The starting design was a 70-residue minibinder of three helices and a strand. Its target was the protein component of ribonuclease P, possibly a single domain, from a bacterium of the candidate phyla.

Target: MLKKVNRLTSKFEFNITRKYGIKHVGSFVTVYSLKPTNYIGSVKVGVVVSNRVYPKAAKRNYFKRVLRENIRNAIKEIDENKVKNLWIVVQARQEIIGRTYEEISADIIKILQKIFIAN

Starting design: SKNSPVYKRLVELVEMAKEESGDEQMARFVLSLLEKMSEKELEELLRAVEGEGEEEDFEFWKEGDEEENQ

In silico complex, binder last:
């Protein structure tokens, strides 16, 4: 599970990251990454699942949990000196429906590694 | 401009978010962006922050989330 310090906590963070961040489109997720000016700190991550992706709240919560776990695992695989100074939003695409945990994991990890290596 | 009611409202909301999270760096960065935004951008942001988007389900950190980060 992601720690509180590693989570986006406000609508400001989410909306600014999606508006000004770099957009990375995967097969099952879209990932936005933003390096805030003069920000020195832990990476902060948030997830988004819309009603259009899944109308049932219980299923949306399941997908959000899957996304959070994949993000946590991807971060563990990356040099800690690279995992900082970023705000990241991971948004489920409709294509996530019916995909296995492993398929979703591969998509997220590929994008996050690209983001952090470039960081 | 800094005299805009929209700008002043956004500053208030940023200060509230800072108090709730304790995240001074987030507040500082957001305030610096607000100073550079056009009135249209400020209006769009205020609408997004104050609105409860029925079509999107954001995952915010909230008190009472099921798992602790212990």
């Amino acid at each position: 599970m992601l720690k509180k310090v590693n989570r986006l906590t406000s609508k400001f963070e989410f909306n600014i990251t999606r508006k000004y961040g770099i957009k990375h489109v995967g097969s099952f997720v879209t990932v936005y990454s933003l390096k805030p000016t003069n920000y020195i700190g832990s990476v902060k991550v948030g997830v988004v699942v819309s009603n259009r992706v899944y109308p049932k709240a219980a299923k949306r919560n399941y997908f959000k949990r899957v996304l959070r776990e994949n993000i946590r695992n991807a971060i563990k695989e990356i040099d800690e000196n690279k995992v900082k100074n970023l705000w990241i939003v991971v948004q489920a695409r409709q294509e996530i429906i019916g995909r296995t945990y492993e398929e979703i994991s591969a998509d997220i990890i590929k994008i996050l590694q690209k983001i952090f290596i470039a960081n | 401009s800094k005299n805009s009611p929209v700008y002043k409202r956004l500053v208030e909301l940023v200060e509230m978010a800072k108090e709730e999270s304790g995240d001074e760096q987030m507040a500082r960065f957001v305030l610096s962006l607000l100073e550079k935004m056009s009135e249209k951008e400020l209006e769009e942001l205020l609408r997004a922050v104050e609105g409860e988007g029925e079509e999107e389900d954001f995952e915010f950190w909230k008190e009472g989330d099921e798992e602790e980060n212990q």

The binder's helices gathered around target Phe12 and Ile16, while its strand ran alongside target residues 47 to 49, joined to them by backbone hydrogen bonds. All structures and effects described here were computed, not measured. Each mutant carried replacements in the binder and was compared with the template, the best design up to that point.

## Mutant 1: Asp23Glu/Gln25Ile

Asp23 formed a salt bridge with target Lys44, close to the like charge of target Glu13. Gln25 touched target Tyr39 and hydrogen-bonded to the target backbone at Ile40. Predicted binding after both replacements was reduced. Glu23 met only target Thr9, and Ile25, whose side chain cannot hydrogen-bond, found no lasting partner. Either lost polar link could have been responsible.

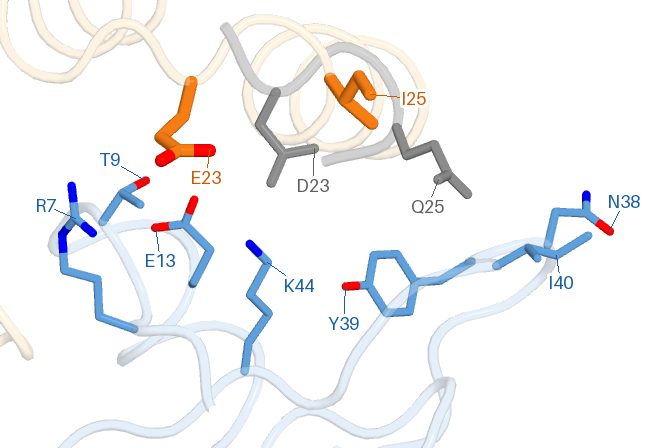
Asp23Glu/Gln25Ile near target Glu13, Tyr39, Ile40 and Lys44, with old side chains gray, new ones orange and target residues blue. Throughout, dashed lines are the polar contacts of just the one model drawn; only those that persist from model to model count as bonds in the text.

## Mutant 2: Leu10Phe/Ser21Tyr

In the first helix, Leu10 rested against target Phe12 and Ser21 grazed target Thr9. The mutant was predicted to bind far less favorably than the template. No reliable placement emerged, so crowding by the two larger rings could only be suspected.

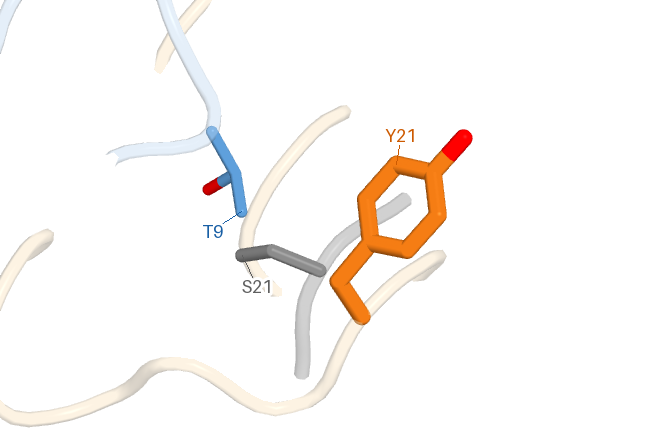
Ser21Tyr beside target Thr9, with the mutant laid onto the earlier pose.

## Mutant 3: Leu13Val/Met26Val

Leu13 touched target Phe12, and Met26 lay against target Glu13 and Trp87. The change was predicted to be a large setback. Both valines kept those partners, although contacts weakened elsewhere, including Asp57's salt bridge to target Lys64. Valine is shorter and less suited to helices, so it may have loosened the helical face.

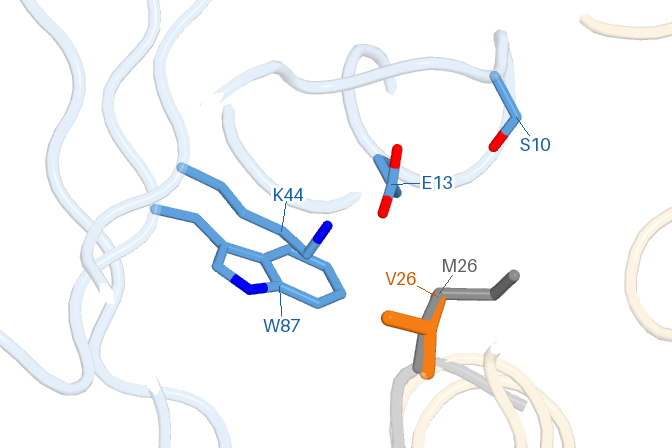
Met26Val near target Glu13 and Trp87.

## Mutant 4: Phe58Ile/Glu59Ser

In the strand, Phe58 touched target Phe14, Arg18 and Val48. Glu59 paired with the backbone of target Val47 and formed salt bridges to target Lys64 and Arg68. The prediction showed no real difference, and the template stayed. Ile58 retained only target Phe14, while Ser59 kept the backbone pairing and hydrogen-bonded to target Arg68. That pairing may have mattered more than the charge.

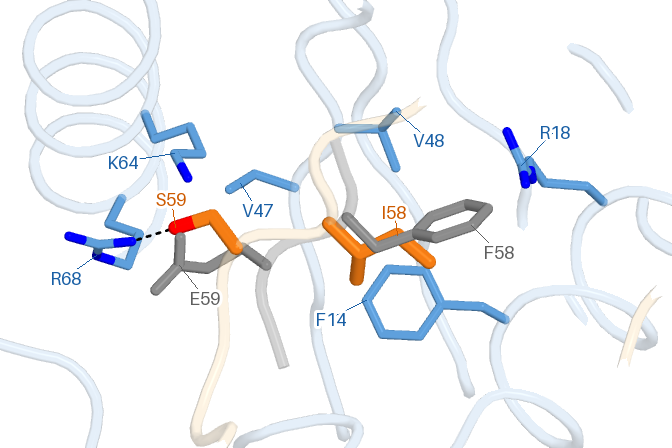
Phe58Ile/Glu59Ser near target Phe14, Val47, Lys64 and Arg68.

## Mutant 5: Leu13Lys/Val30Asp

Both original residues touched target Phe12, and Val30 also reached target Ile16. With these replacements, the binder was expected to bind much worse. It could not be placed with confidence, probably because burying charges against a nonpolar patch strips them of water without compensation.

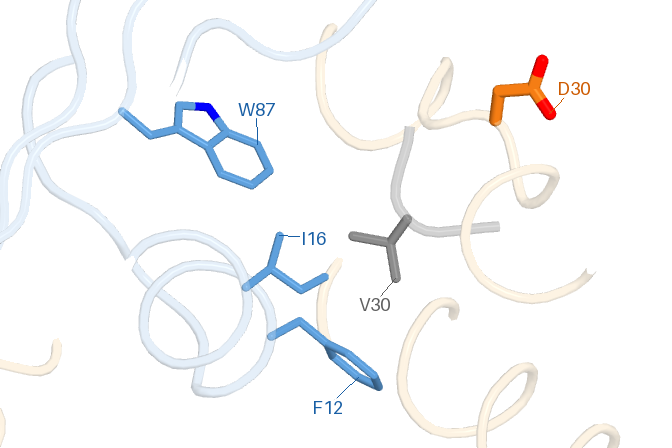
Val30Asp near target Phe12 and Ile16, with the mutant laid onto the earlier pose.

## Mutant 6: Ala48Lys/Glu56Tyr

Ala48, in the third helix, touched target Asn15. Glu56, in the strand, met target Ser50 and formed a salt bridge with target Arg18. The pair was favorable for predicted binding and became the template.

Lys48 stayed against target Asn15. Tyr56 contacted target Lys11, Phe14, Asn15 and Val48, hydrogen-bonding to Asn15 and Arg18. The pose shifted, trading backbone bonds to target Val49 and Asn51 for salt bridges from Glu41 to target Lys19 and from Glu54 to target Arg18. Tyrosine can serve both polar and nonpolar neighbors, but its share of the gain was not isolated.

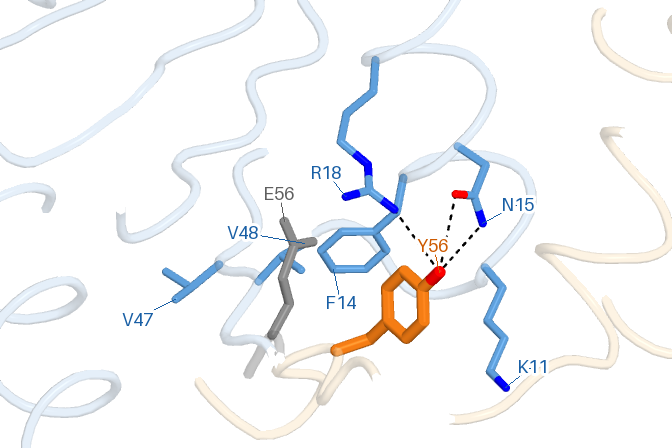
Glu56Tyr near target Phe14, Asn15 and Arg18, with the old binder laid onto the new pose.

## Mutant 7: Glu54Asp/Phe60Met

Glu54 touched target Val48 and paired with target Arg18. Phe60 now lay among target Leu2, Arg7, Val45, Val47 and Arg68. Modelled binding was essentially unchanged, and neither replacement was kept. Asp54 preserved both interactions, suggesting that a shorter acid sufficed. Met60 retained only the two arginines, at little apparent cost.

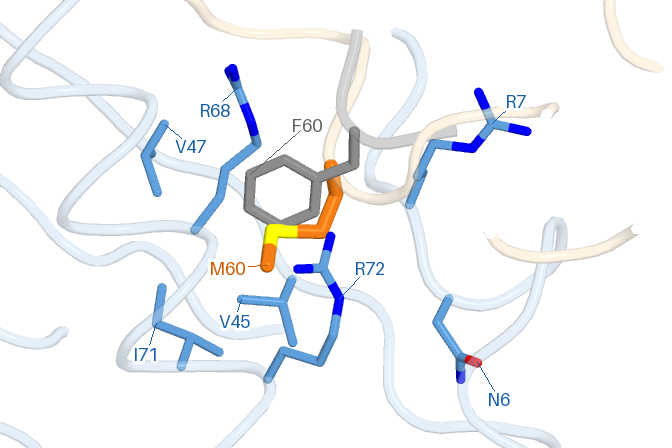
Phe60Met near target Arg7, Val45, Val47 and Arg68.

## Mutant 8: Leu10Phe/Phe29Tyr

Leu10 adjoined target Phe12, while Phe29, in the second helix, lay against target Leu34, Pro36, Thr37 and Trp87. The mutant was computed to bind much less favorably than the template. Both new rings kept those partners, but the pose shifted and Glu44 lost its salt bridge to target Lys19. Suspicion fell on the bulk of Phe10, which was shared with mutant 2.

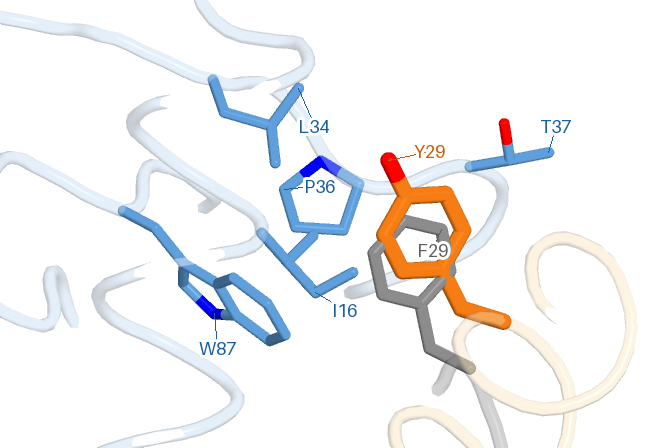
Phe29Tyr near target Leu34, Pro36, Thr37 and Trp87.

## Mutant 9: Leu45Lys/Glu68Leu

Leu45 touched target Phe12 from the third helix, whereas Glu68, in the tail, had no regular partner. The computed result was a severe setback, with no dependable model of the complex. The likelier cause was Lys45, which introduced a charge into the nonpolar cluster around target Phe12.

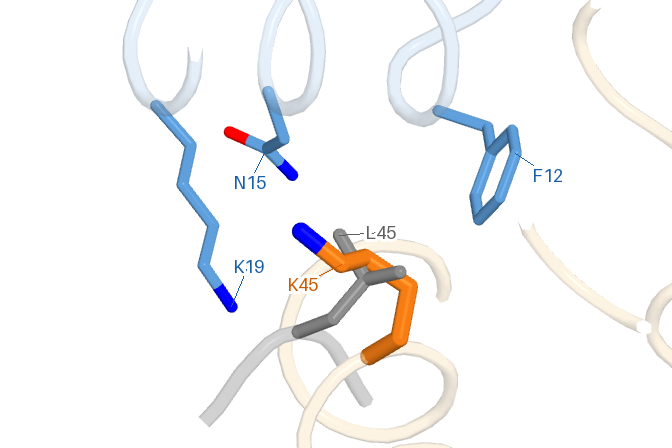
Leu45Lys near target Phe12, Asn15 and Lys19.

## Mutant 10: Tyr56Asp/Phe60Met

Tyr56 spanned target Lys11, Phe14, Asn15, Arg18 and Val48, and Phe60 sat by target Arg7, Val45 and Val47. The prediction was about level, leaving the template in place. In a shifted pose, Asp56 touched target Val48 and took over the salt bridge to target Arg18 from Glu54, while Met60 met target Phe14. Tyrosine was thus apparently not essential at position 56.

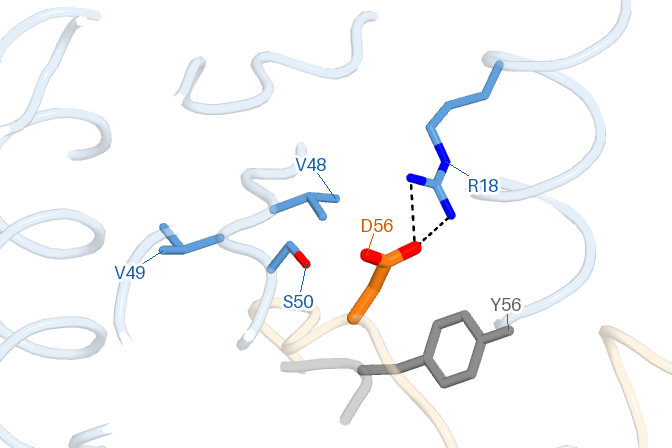
Tyr56Asp near target Arg18 and Val48, with the old binder laid onto the new pose.

## Mutant 11: Phe29Tyr/Glu67Asn

Phe29 contacted target Leu34, Pro36, Thr37 and Trp87, and Glu67 had no persistent contact. This time the binder was predicted to bind better, and the mutant became the template. Tyr29 kept the same neighbors and Asn67 remained free, so local contacts did not explain the gain. Elsewhere, Met37 reached target Lys19 and Asp57 hydrogen-bonded to the backbone of target Val47. The result also pointed further toward Phe10 as the problem in mutant 8.

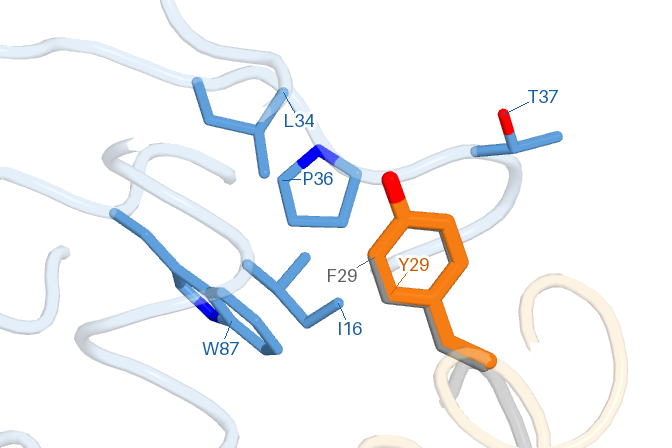
Phe29Tyr beside target Leu34, Pro36, Thr37 and Trp87.

## Mutant 12: Leu10Lys/Gln25His

Leu10 leaned on target Phe12, and Gln25 engaged target Tyr39 and the backbone of Ile40. The pair was strongly unfavorable for predicted binding, and no trustworthy pose was found. Lysine probably disturbed the nonpolar cluster, although histidine may also have failed to reproduce glutamine's hydrogen bond.

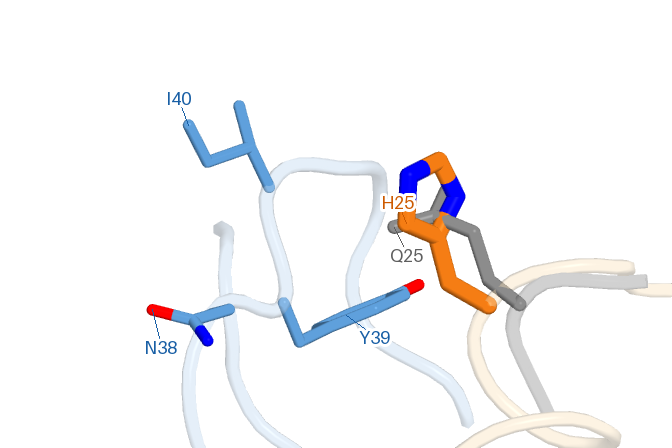
Gln25His near target Asn38, Tyr39 and Ile40.

## Mutant 13: Glu55Gln/Glu59Asp

In this template, Glu55 paired with the backbone of target Val49 and formed salt bridges to target Arg60 and Lys64. Glu59 only brushed target Lys11. Computed binding after the replacements was reduced.

The pose shifted, with Gln55 pairing with target Asn51, and Asp59 gaining a backbone bond to target Val47 and a salt bridge to target Arg68. These gains may not have offset the loss of the salt bridges at position 55 and of that between Glu41 and target Lys19.

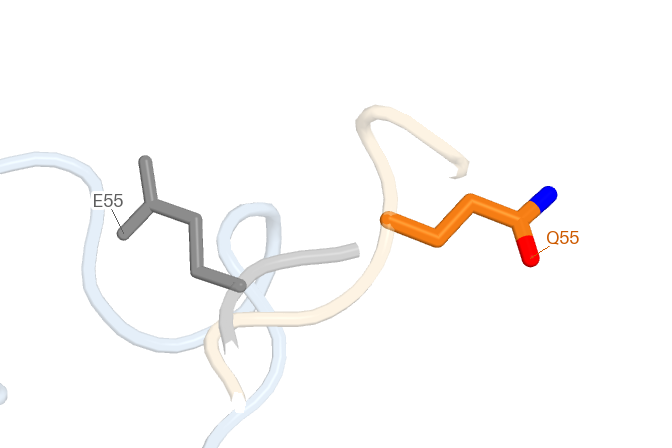
Glu55Gln, with the old binder laid onto the new pose and no target residue close enough to be drawn.

## Mutant 14: Lys48Gln/Val49Met

In the third helix, Lys48 touched target Asn15 and Val49 touched target Phe12. The mutant was predicted to bind less favorably than the template. Gln48 kept its partner, and Met49 kept its own while adding side-chain contact and a backbone hydrogen bond to target Lys11. The contacts offered no explanation for the decline.

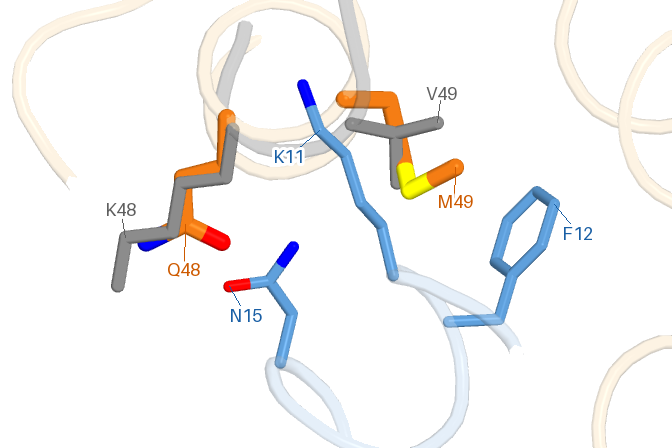
Lys48Gln/Val49Met near target Lys11, Phe12 and Asn15.

## Mutant 15: Phe60Met/Glu63Leu

Phe60 now lay against target Asn61 and Lys64, and Glu63, farther along the strand, had no stable partner. The pair was a predicted improvement and became the template.

In a shifted pose, Met60 settled among target Val5, Ser10, Glu13, Phe14, Lys44, Val45, Gly46 and Val89, forming a backbone bond with Val5. Leu63 touched target Val43 and paired with its backbone, and the first helix gained contact with target Leu8. Met60 had accompanied no gain in mutants 7 and 10, so Leu63 or the combination may have seated the strand, letting the flexible methionine fill this pocket.

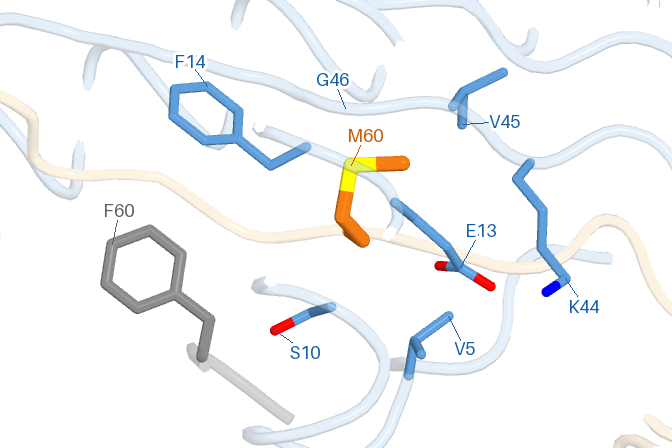
Phe60Met near target Val5, Phe14 and Val45, with the old binder laid onto the new pose.

## Mutant 16: Glu52Asp/Glu66Asp

Both residues lay in loops, where Glu52 had no consistent contact and Glu66 skimmed target Met1. The prediction showed no appreciable difference, and the template stayed. Neither aspartate held on to the target, as might be expected of peripheral positions that kept their charge.

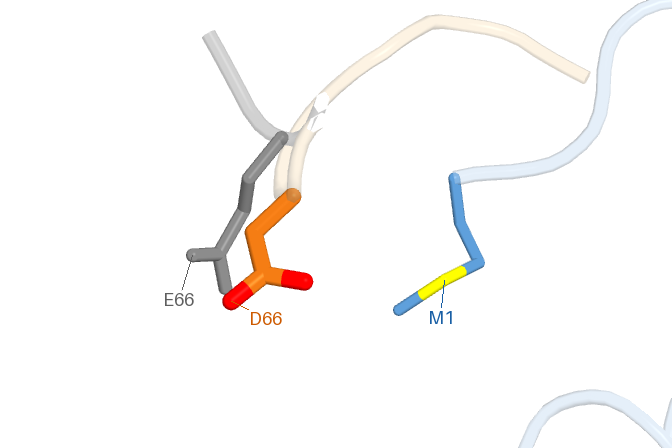
Glu66Asp near target Met1.

## Mutant 17: Leu63Phe/Asn69Trp

Leu63 touched and paired with target Val43, and Asn69 met target Met1. The binder was modelled to bind about as well as before, so neither replacement was kept. Phe63 preserved the backbone pairing and reached target Leu2, Ile75 and Val83, while Trp69 found no lasting partner. Position 63 seemed to accept either nonpolar side chain.

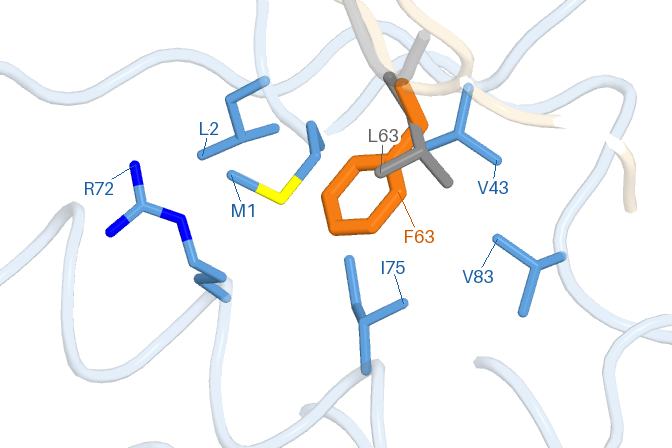
Leu63Phe near target Leu2, Val43, Ile75 and Val83.

## What the target favors

The best design was mutant 15, carrying Phe29Tyr/Ala48Lys/Glu56Tyr/Phe60Met/Glu63Leu/Glu67Asn. It was predicted to bind far better than the starting design, with a confidently modelled interface.

Final design: SKNSPVYKRLVELVEMAKEESGDEQMARYVLSLLEKMSEKELEELLRKVEGEGEEYDFEMWKLGDENENQ

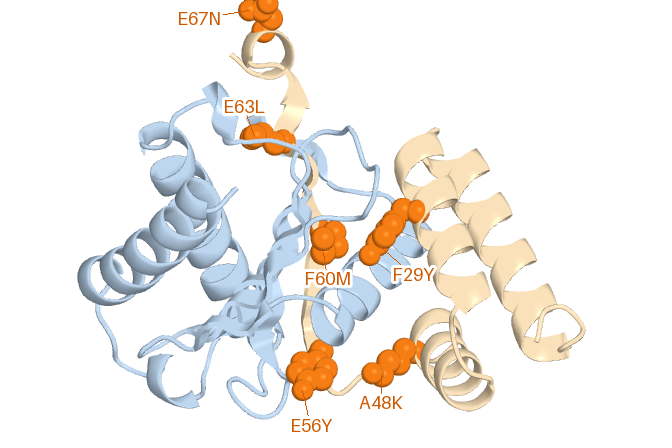
The final complex, with the target pale blue, the binder pale orange and side chains that differ from the start as orange spheres.

The predictions favored a nonpolar cluster around target Phe12, supplied by binder Leu10, Leu13, Val14, Val30, Leu45 and Val49. Beside it, they favored an aromatic ring at binder position 29 against target Trp87, Met26 nearby, and the polar links from Asp23 to target Lys44 and from Gln25 to the target backbone at Ile40.

The binder's strand formed the other anchor, pairing with the target backbone at Val43, Val45, Val47 and Val49 and with its N-terminal segment. Here the models favored Met60 together with leucine or phenylalanine at position 63. Tyrosine or an acid at position 56 suited target Arg18, and binder Asp57 and Glu59 complemented target Arg60, Lys64 and Arg68, although the charge at 59 appeared dispensable in an early template.

Above all, the predictions argued against charges in the cluster around target Phe12, since every mutant that placed one there lost a reliable pose. Mutants with phenylalanine at binder position 10, or valines at 13 and 26, also fared much worse. Because replacements always came in pairs, these preferences for individual positions remained inferences.